# Design review: an antibody Fv against a DUF4156 domain-containing protein

The starting design is an Fv that sits across a helix and the following loop of a DUF4156 domain-containing protein from Candidatus Rokubacteria bacterium.

Target: MTRRREAITRAATIAVLLATLATGCSEPRWTLWELRGTDATKKQSGLERQFCETLREQAERNEREVVELFARIDRQVVAAGGRPEPMTRVPITYRCRRDGERLSAQAK

Starting design: VH: EVQLVESGGGLVQPGRSLRLSCAASGFNFSDNYMHWVRQAPGKGLEWVSGIDSYGYRIGYADSVKGRFTISRDNAKNSLYLQMNSLRAEDTALYYCAKADSDPDNIFSGMDVWGQGTMVTVSS VL: DIQMTQSPSSVSASVGDRVTITCRATQGISTALAWYQQKPGKAPKLLIYAASNLQSGVPSRFSGSGSGTDFTLTISSLQPEDFATYYCQQTLQFPRTFGGGTKVEIK

Predicted structure:
């Protein structure tokens, strides 16, 4: 956790500094969105595009790991002759969009 | 140190609503399945509802489907049961209980229980 | 849904007796079965999980056995504090149904 947090912090700092120096007032900034079915929530705004994509990829990797945890549980339930509980919520997905771009009517 | 404390029970008329809460302490709430189990006066245990660690999978007993909603707030270490359209047969002591959600122990039992909160549904 | 049938519904016994309680599932549940003890006015207490694993702090006179559909809780030498109601529960899938209970009473 500490090593992962440190790496993310350094990358974010570098990307913000470079974007600030390179663009002044005209370079578009990006927002990372978290999507849960029809609900969309801003996670972080004002990002350099490539850094937003890096955060999106990390978040989607973390979600795949959680889904695989429950898939392992489901396989054991099935092997024991049981019926796994169905997913009652869709998995989380993430998207990067330009700041101010409309994404959903139910943003959180 | 490990505790579950239920609250929100009371006397209500049929057709009304109640919201139960369960406050957890002394363990990592986010690593546990959470359950509501009820016991009518003089009767046995009945599983009511369960929710996994992240709220992706939720189940209900047939007797409460469509009327009760389980939810959790992992930031507040809290479990909830919204009970709508209450009936006389919902009268019971409602327990909150936890079970490990470890894939290496998928057959875990409910190892910690609260003391329950009483719900009485009567005209 | 999986139903659990517990027998007997009650047993009258003396201190020192061996007590056996059975639980039957309507389908195979492997070892996904828990046993609970409940005393009047108290919350249930987990005794056995996964059919045969003794929960921490539970005396060794309690044991569980079985797999598939047929399960047994045994108290090898009944003590005064063991007079209570006992429940089995399948822990394989939702709904996690309980048996009807067995009340162990003083003879």
């Amino acid at each position: 956790m500490t090593r992962r947090r440190e790496a993310i912090t350094r990358a974010a700092t570098i990307a913000v500094l470079l974007a600030t120096l390179a663009t002044g007032c005209s370079e578009p900034r990006w927002t990372l969105w978290e999507l849960r079915g029809t609900d969309a929530t801003k996670k972080q705004s004002g990002l350099e595009r490539q850094f937003c994509e890096t955060l999106r990829e990390q978040a989607e990797r973390n979600e795949r790991e959680v889904v695989e945890l429950f898939a392992r549980i489901d396989r054991q339930v099935v092997a024991a002759g049981g019926r796994p509980e169905p997913m009652t919520r869709v998995p989380i997905t993430y998207r990067c969009r330009r700041d101010g771009e409309r994404l959903s009517a139910q943003a959180k | 140190e490990v505790q579950l404390v239920e609250s929100g029970g009371g006397l209500v008329q049929p057709g009304r609503s109640l919201r139960l809460s369960c406050a957890a302490s002394g363990f990592n709430f986010s690593d546990n399945y959470m359950h509501w189990v009820r016991q009518a006066p003089g009767k046995g245990l009945e599983w009511v509802s369960g929710i996994d660690s992240y709220g992706y999978r939720i189940g209900y007993a047939d007797s409460v489907k469509g009327r009760f909603t389980i939810s959790r707030d992992n930031a507040k270490n809290s479990l909830y049961l919204q009970m709508n359209s209450l009936r006389a047969e919902d009268t019971a002591l409602y327990y909150c209980a936890k079970a490990d959600s470890d894939p290496d122990n998928i057959f875990s039992g409910m190892d910690v229980w609260g003391q329950g909160t009483m719900v009485t549904v009567s005209s | 849904d999986i139903q659990m049938t517990q027998s007997p519904s009650s047993v009258s016994a003396s201190v020192g007796d061996r007590v056996t309680i059975t639980c039957r599932a309507t389908q195979g549940i492997s070892t996904a079965l828990a046993w609970y003890q409940q005393k009047p006015g108290k919350a249930p207490k987990l005794l056995i999980y996964a059919a045969s694993n003794l929960q921490s702090g539970v005396p060794s006179r309690f044991s569980g056995s079985g797999s598939g559909t047929d399960f047994t809780l045994t108290i090898s030498s009944l003590q005064p504090e063991d007079f209570a109601t006992y429940y089995c529960q399948q822990t394989l899938q939702f709904p996690r149904t309980f048996g009807g209970g067995t009340k162990v009473e003083i003879k």

Numbering is sequential along each chain. Binder residues are marked VH or VL, and unmarked residues are the target's.

CDR-H2 lies between Phe70 on the helix and the loop from Glu85 to Arg89. CDR-H3 follows the helix from Leu69 to Ala80, and VL meets the turn from Ala80 to Glu85. All structures and outcomes are computed rather than measured, with each effect resting on a score for the predicted interface. Each candidate is built on the baseline, the best design so far, and compared with it.

## VL Leu92Ser and VL Phe94Asp

In CDR-L3, VL Leu92 rests on Gly82, while VL Phe94 lies against Glu85 and hydrogen-bonds to Arg83 through its backbone. The candidate ranks far worse and has no reliable pose. Removing two hydrophobic side chains and placing a carboxylate near Glu85 could both hurt, but their effects cannot be separated.

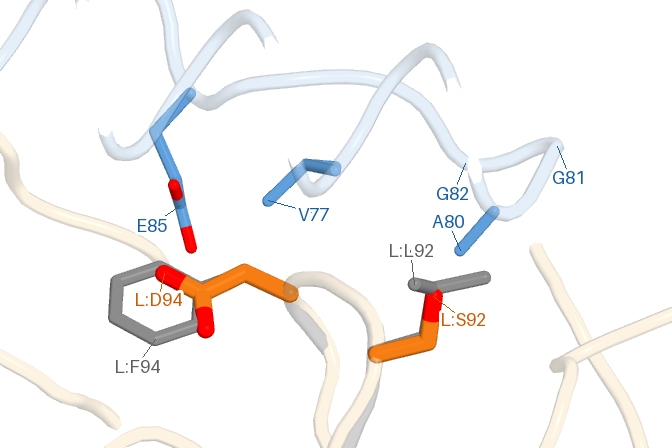
VL Leu92Ser and VL Phe94Asp, laid onto the earlier pose near Ala80, Gly82 and Glu85, with old side chains gray, new ones orange and target residues blue. Dashes in these pictures mark polar contacts in a single prediction; the description keeps to bonds found in a majority of the models.

## VH Ser101Leu

VH Ser101, in CDR-H3, only grazes Ile73. With leucine the modelled interface improves, and this becomes the baseline. VH Leu101 packs against Phe70, probably covering hydrophobic helix surface that serine leaves open. Elsewhere, VH Asp104 gains a salt bridge to Arg72, VH Tyr56 reaches Val67, and the VL Phe94 backbone bonds to Glu85.

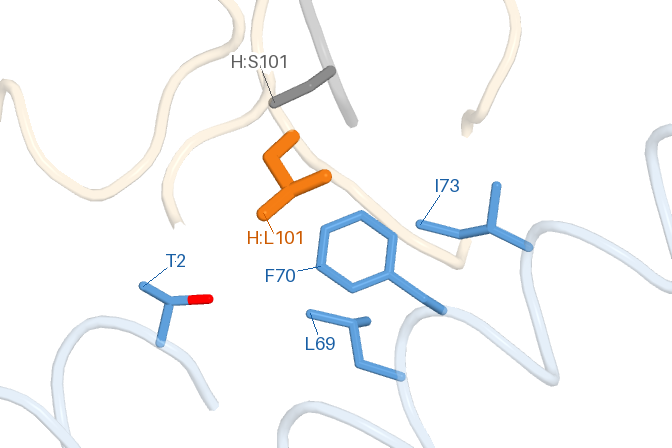
VH Ser101Leu beside Leu69, Phe70 and Ile73.

## VL Phe94His

VL Phe94 packs against Glu85, with backbone hydrogen bonds to it and Arg83. The candidate ranks about level, so the baseline stays. Histidine keeps the packing and the Arg83 bond, though the Glu85 bond and the salt bridge from VL Asp1 to Arg83 disappear. Another flat ring seems an adequate substitute.

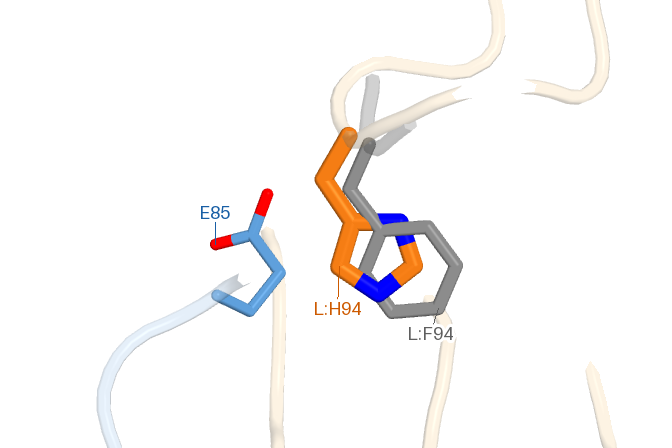
VL Phe94His beside Glu85.

## VH Pro103Val and VL Gln93Asn

VH Pro103 sits against Leu69 and Arg72, its backbone bonded to Gln76. VL Gln93 lies along Arg83 and bonds to its backbone. The pair is inferior by the score. Valine adds contact with Ile73, and asparagine trades Arg83 packing for a hydrogen bond to Glu85, but the salt bridges to Arg72 and Arg83 are lost. Losing proline's rigidity or glutamine's reach could be responsible.

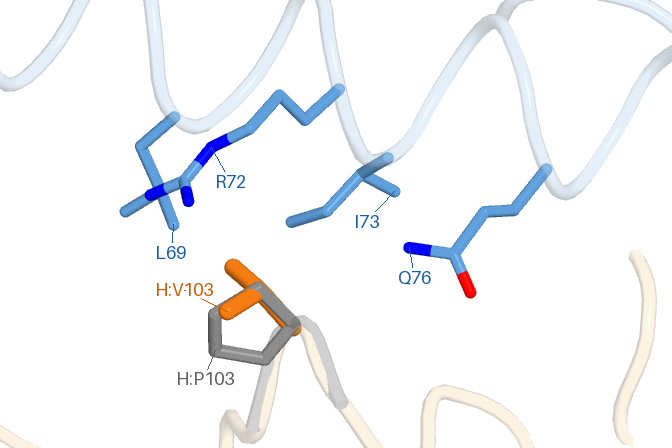
VH Pro103Val among Leu69, Arg72, Ile73 and Gln76.

## VH Tyr56Phe and VH Ile106Glu

VH Tyr56 hydrogen-bonds to Glu63 and nestles among Val66, Val67, Phe70, Met87 and Arg89. VH Ile106 covers Ile73, Gln76 and Val77. The modelled interface deteriorates. Phenylalanine keeps the packing but lacks the hydroxyl for Glu63. Glutamate gives up packing on Gln76 and Val77, gains a backbone bond to Gln76, and brings charge to a largely nonpolar patch. Either change may carry the cost.

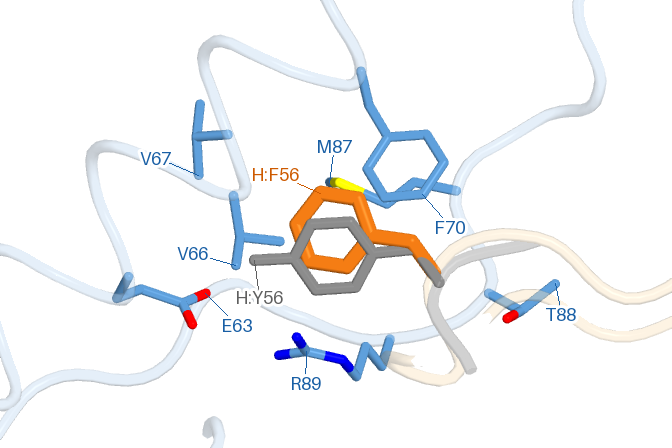
VH Tyr56Phe with Glu63, Val66, Phe70, Met87 and Arg89.

## VH Arg57Lys and VH Ser108Gly

VH Arg57 forms a salt bridge with Asp74, bonds to the Glu85 backbone, and packs against Phe70, Glu85 and Met87. VH Ser108 has no lasting target contact. This candidate is far superior by the score, and both changes enter the baseline. Lysine repeats arginine's interactions and glycine adds none, so their contacts do not explain the gain. A slimmer cation may fit better, or glycine may let CDR-H3 settle differently.

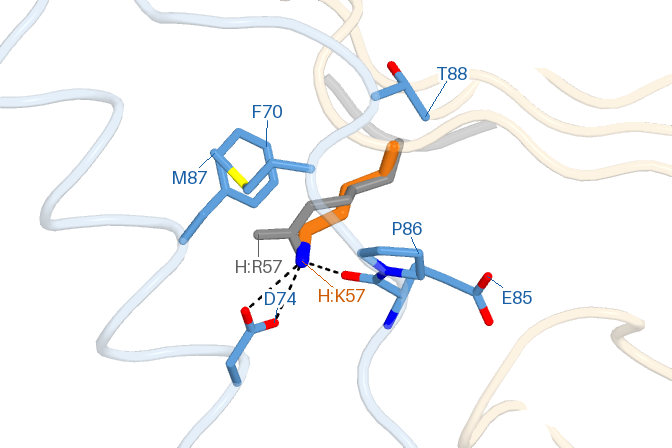
VH Arg57Lys with Phe70, Asp74, Glu85 and Met87.

## VH Lys57His and VH Phe107Leu

VH Lys57 pairs with Asp74 and lies against Phe70, Glu85 and Met87, while VH Phe107 just brushes Ala80. Together the changes rank worse. Histidine, shorter and mostly neutral, loses Asp74 and Met87, and leucine makes no stable contact. The missing salt bridge is a plausible cause, though it is not tested alone.

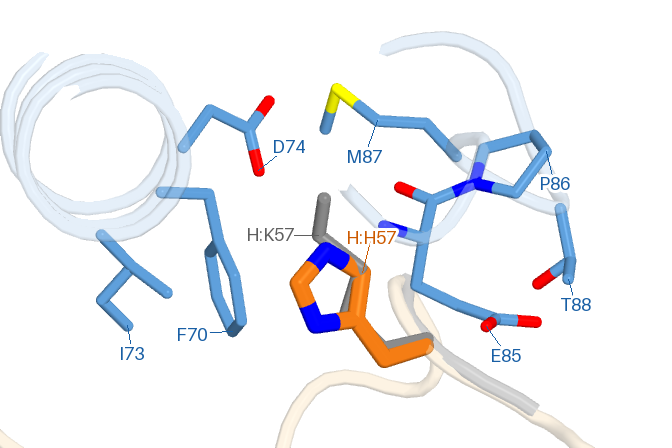
VH Lys57His near Phe70, Asp74, Glu85 and Met87.

## VH Asp52Ser and VH Lys57Arg

VH Asp52 and VH Lys57 both touch Phe70, and the lysine also bridges to Asp74. The modelled interface deteriorates sharply. Both replacements keep their contacts, but VH Tyr54 leaves Phe70 and VH Tyr56 loses a hydrogen bond to Arg89. The aspartate may help organize CDR-H2, although the return to arginine could also contribute.

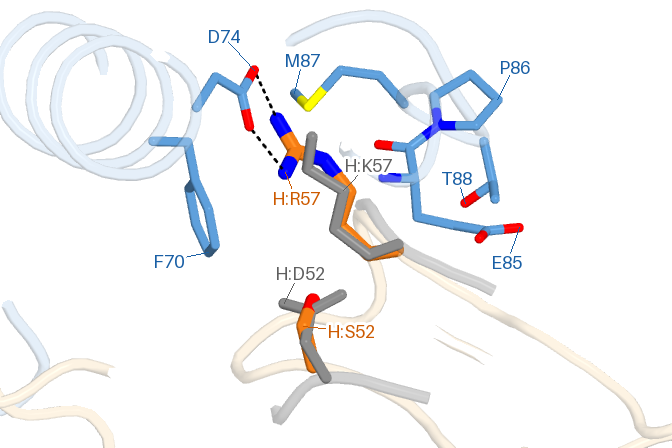
VH Lys57Arg and VH Asp52Ser near Phe70, Asp74 and Glu85.

## VL Phe94Leu

VL Phe94 holds its ring against Glu85 and bonds through its backbone to Arg83 and Glu85. Leucine ranks worse. It keeps the packing and loses the Glu85 bond, just as histidine does without penalty. The contacts therefore do not distinguish them, and the position may prefer a flat ring to a branched side chain.

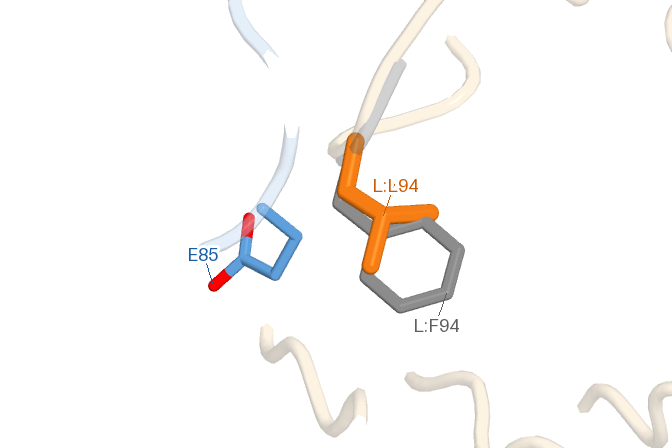
VL Phe94Leu beside Glu85.

## VH Asp52Leu and VH Ile58Pro

VH Asp52 contacts Phe70, and in this baseline VH Ile58 rests on Thr88. The result is far inferior by the score. Leucine only skims Phe70 and Glu85, and proline leaves Thr88. VH Gly55 also loses its backbone bond to Thr88, and VH Tyr56 loses Glu63. These losses suggest that one or both changes distort CDR-H2.

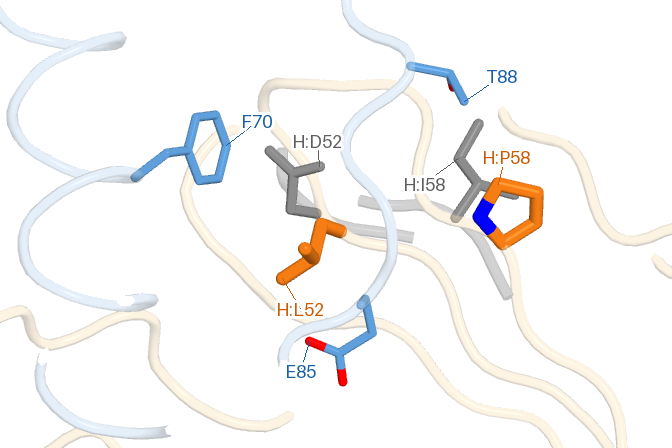
VH Asp52Leu and VH Ile58Pro with Phe70, Glu85 and Thr88.

## VH Ile106Lys

VH Ile106 spans Ile73, Gln76 and Val77. With lysine, the design ranks worse. Only the Gln76 contact remains, and the salt bridge from VH Asp104 to Arg72 breaks. This single change suggests that the patch prefers a branched hydrocarbon to a charged group, consistent with the glutamate candidate.

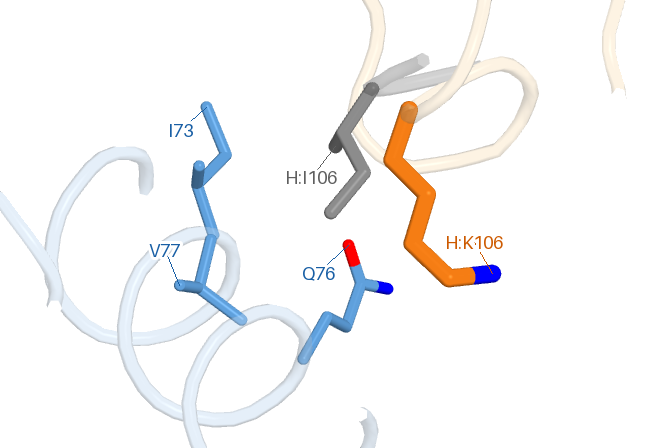
VH Ile106Lys facing Ile73, Gln76 and Val77.

## VH Tyr56Gly

VH Tyr56 now hydrogen-bonds to Glu63 and Arg89 and packs against both, along with Val66, Phe70, Met87 and Pro91. Its backbone pairs with Thr88. The candidate ranks far worse. Glycine retains only the Thr88 bonds, while VH Tyr54 and VH Gly55 lose their backbone bonds to the target loop. The tyrosine apparently fills the space between helix and loop and steadies its neighbours.

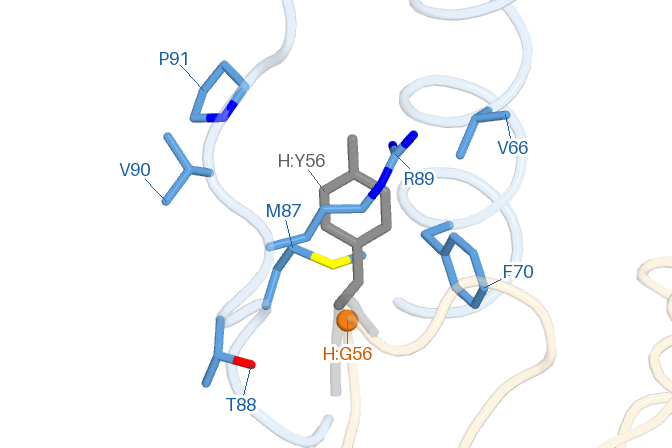
VH Tyr56Gly among Val66, Phe70, Met87, Arg89 and Pro91.

## VH Lys57Arg and VH Ile106Thr

VH Lys57 engages Asp74 and Glu85, and VH Ile106 lies over Ile73, Gln76 and Val77. By the score, this candidate is inferior. Arginine keeps lysine's contacts. Threonine hydrogen-bonds to Gln76 but leaves Ile73 and Val77. That fits a preference for hydrophobic cover here, though arginine may share responsibility.

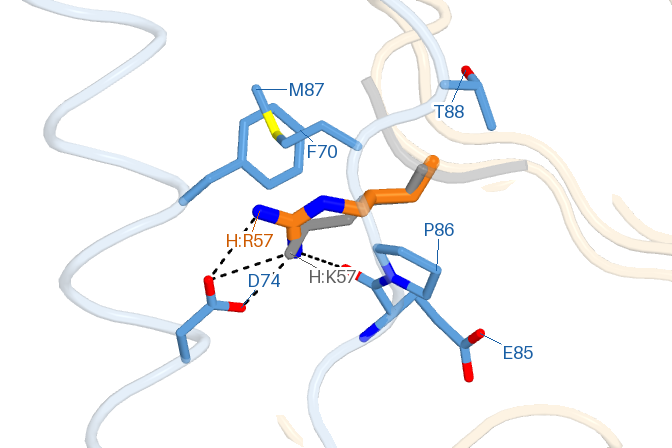
VH Lys57Arg with Phe70, Asp74, Glu85 and Met87.

## VH Ile58Leu and VL Leu92Tyr

VH Ile58 touches Thr88, and VL Leu92 fits against Val77 and Gly82. The ranking is far worse, with no dependable pose from which to read contacts. Tyrosine may crowd the target's turn, or leucine's different branching may disturb CDR-H2.

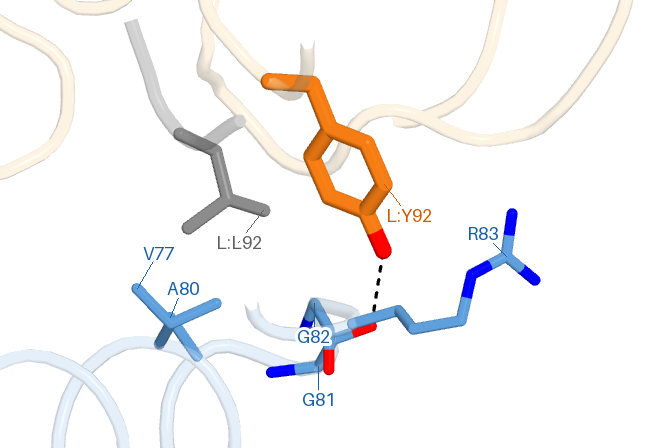
VL Leu92Tyr near Val77, Ala80, Gly82 and Arg83.

## VH Asn28Ser and VH Phe29Tyr

Neither of these CDR-H1 residues makes a persistent target contact. The modelled interface improves, and both changes are kept. The new residues also stay clear of the target, so contacts offer no explanation. An indirect effect on neighbouring loops is possible.

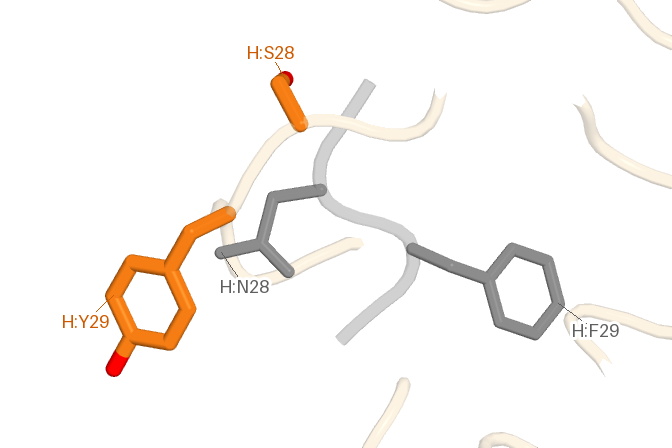
VH Phe29Tyr and VH Asn28Ser, with the old binder laid onto the new pose and no target residue near enough to draw.

## The resulting design

That last candidate is the best overall. It carries Asn28Ser, Phe29Tyr, Arg57Lys, Ser101Leu and Ser108Gly, all in VH. It ranks far better than the start, and its interface is predicted with confidence.

Final design: VH: EVQLVESGGGLVQPGRSLRLSCAASGFSYSDNYMHWVRQAPGKGLEWVSGIDSYGYKIGYADSVKGRFTISRDNAKNSLYLQMNSLRAEDTALYYCAKADLDPDNIFGGMDVWGQGTMVTVSS VL: DIQMTQSPSSVSASVGDRVTITCRATQGISTALAWYQQKPGKAPKLLIYAASNLQSGVPSRFSGSGSGTDFTLTISSLQPEDFATYYCQQTLQFPRTFGGGTKVEIK

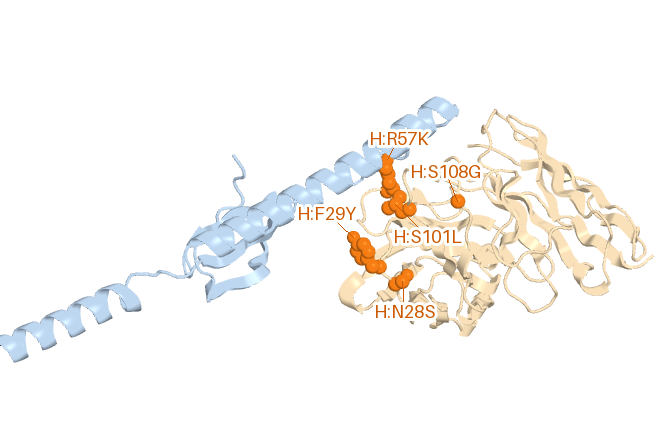
The final complex, with the target pale blue, the binder pale orange and the changed side chains as orange spheres.

## What the predictions favor

On the helix, the predictions favor hydrophobic cover: VH Leu101 against Leu69, Phe70 and Ile73, and VH Ile106 against Ile73 and Gln76. Between helix and loop they favor VH Tyr56, with its ring among Val66, Phe70 and Met87, its hydroxyl toward Glu63 and its backbone paired with Thr88. At VL 94 they favor a flat ring beside Glu85.

The best model also pairs VH Lys57 with Asp74, VH Asp104 with Arg72, and VL Asp1 with Arg83. A long cation appears suitable at VH 57, although lysine's advantage over arginine is never isolated.

The predictions argue against glycine at VH 56, charged or polar residues at VH 106, and leucine at VL 94. VH Asp52, VH Ile58 and VL Leu92 are best left alone for now: every candidate altering them ranks far worse, though always with a second change present.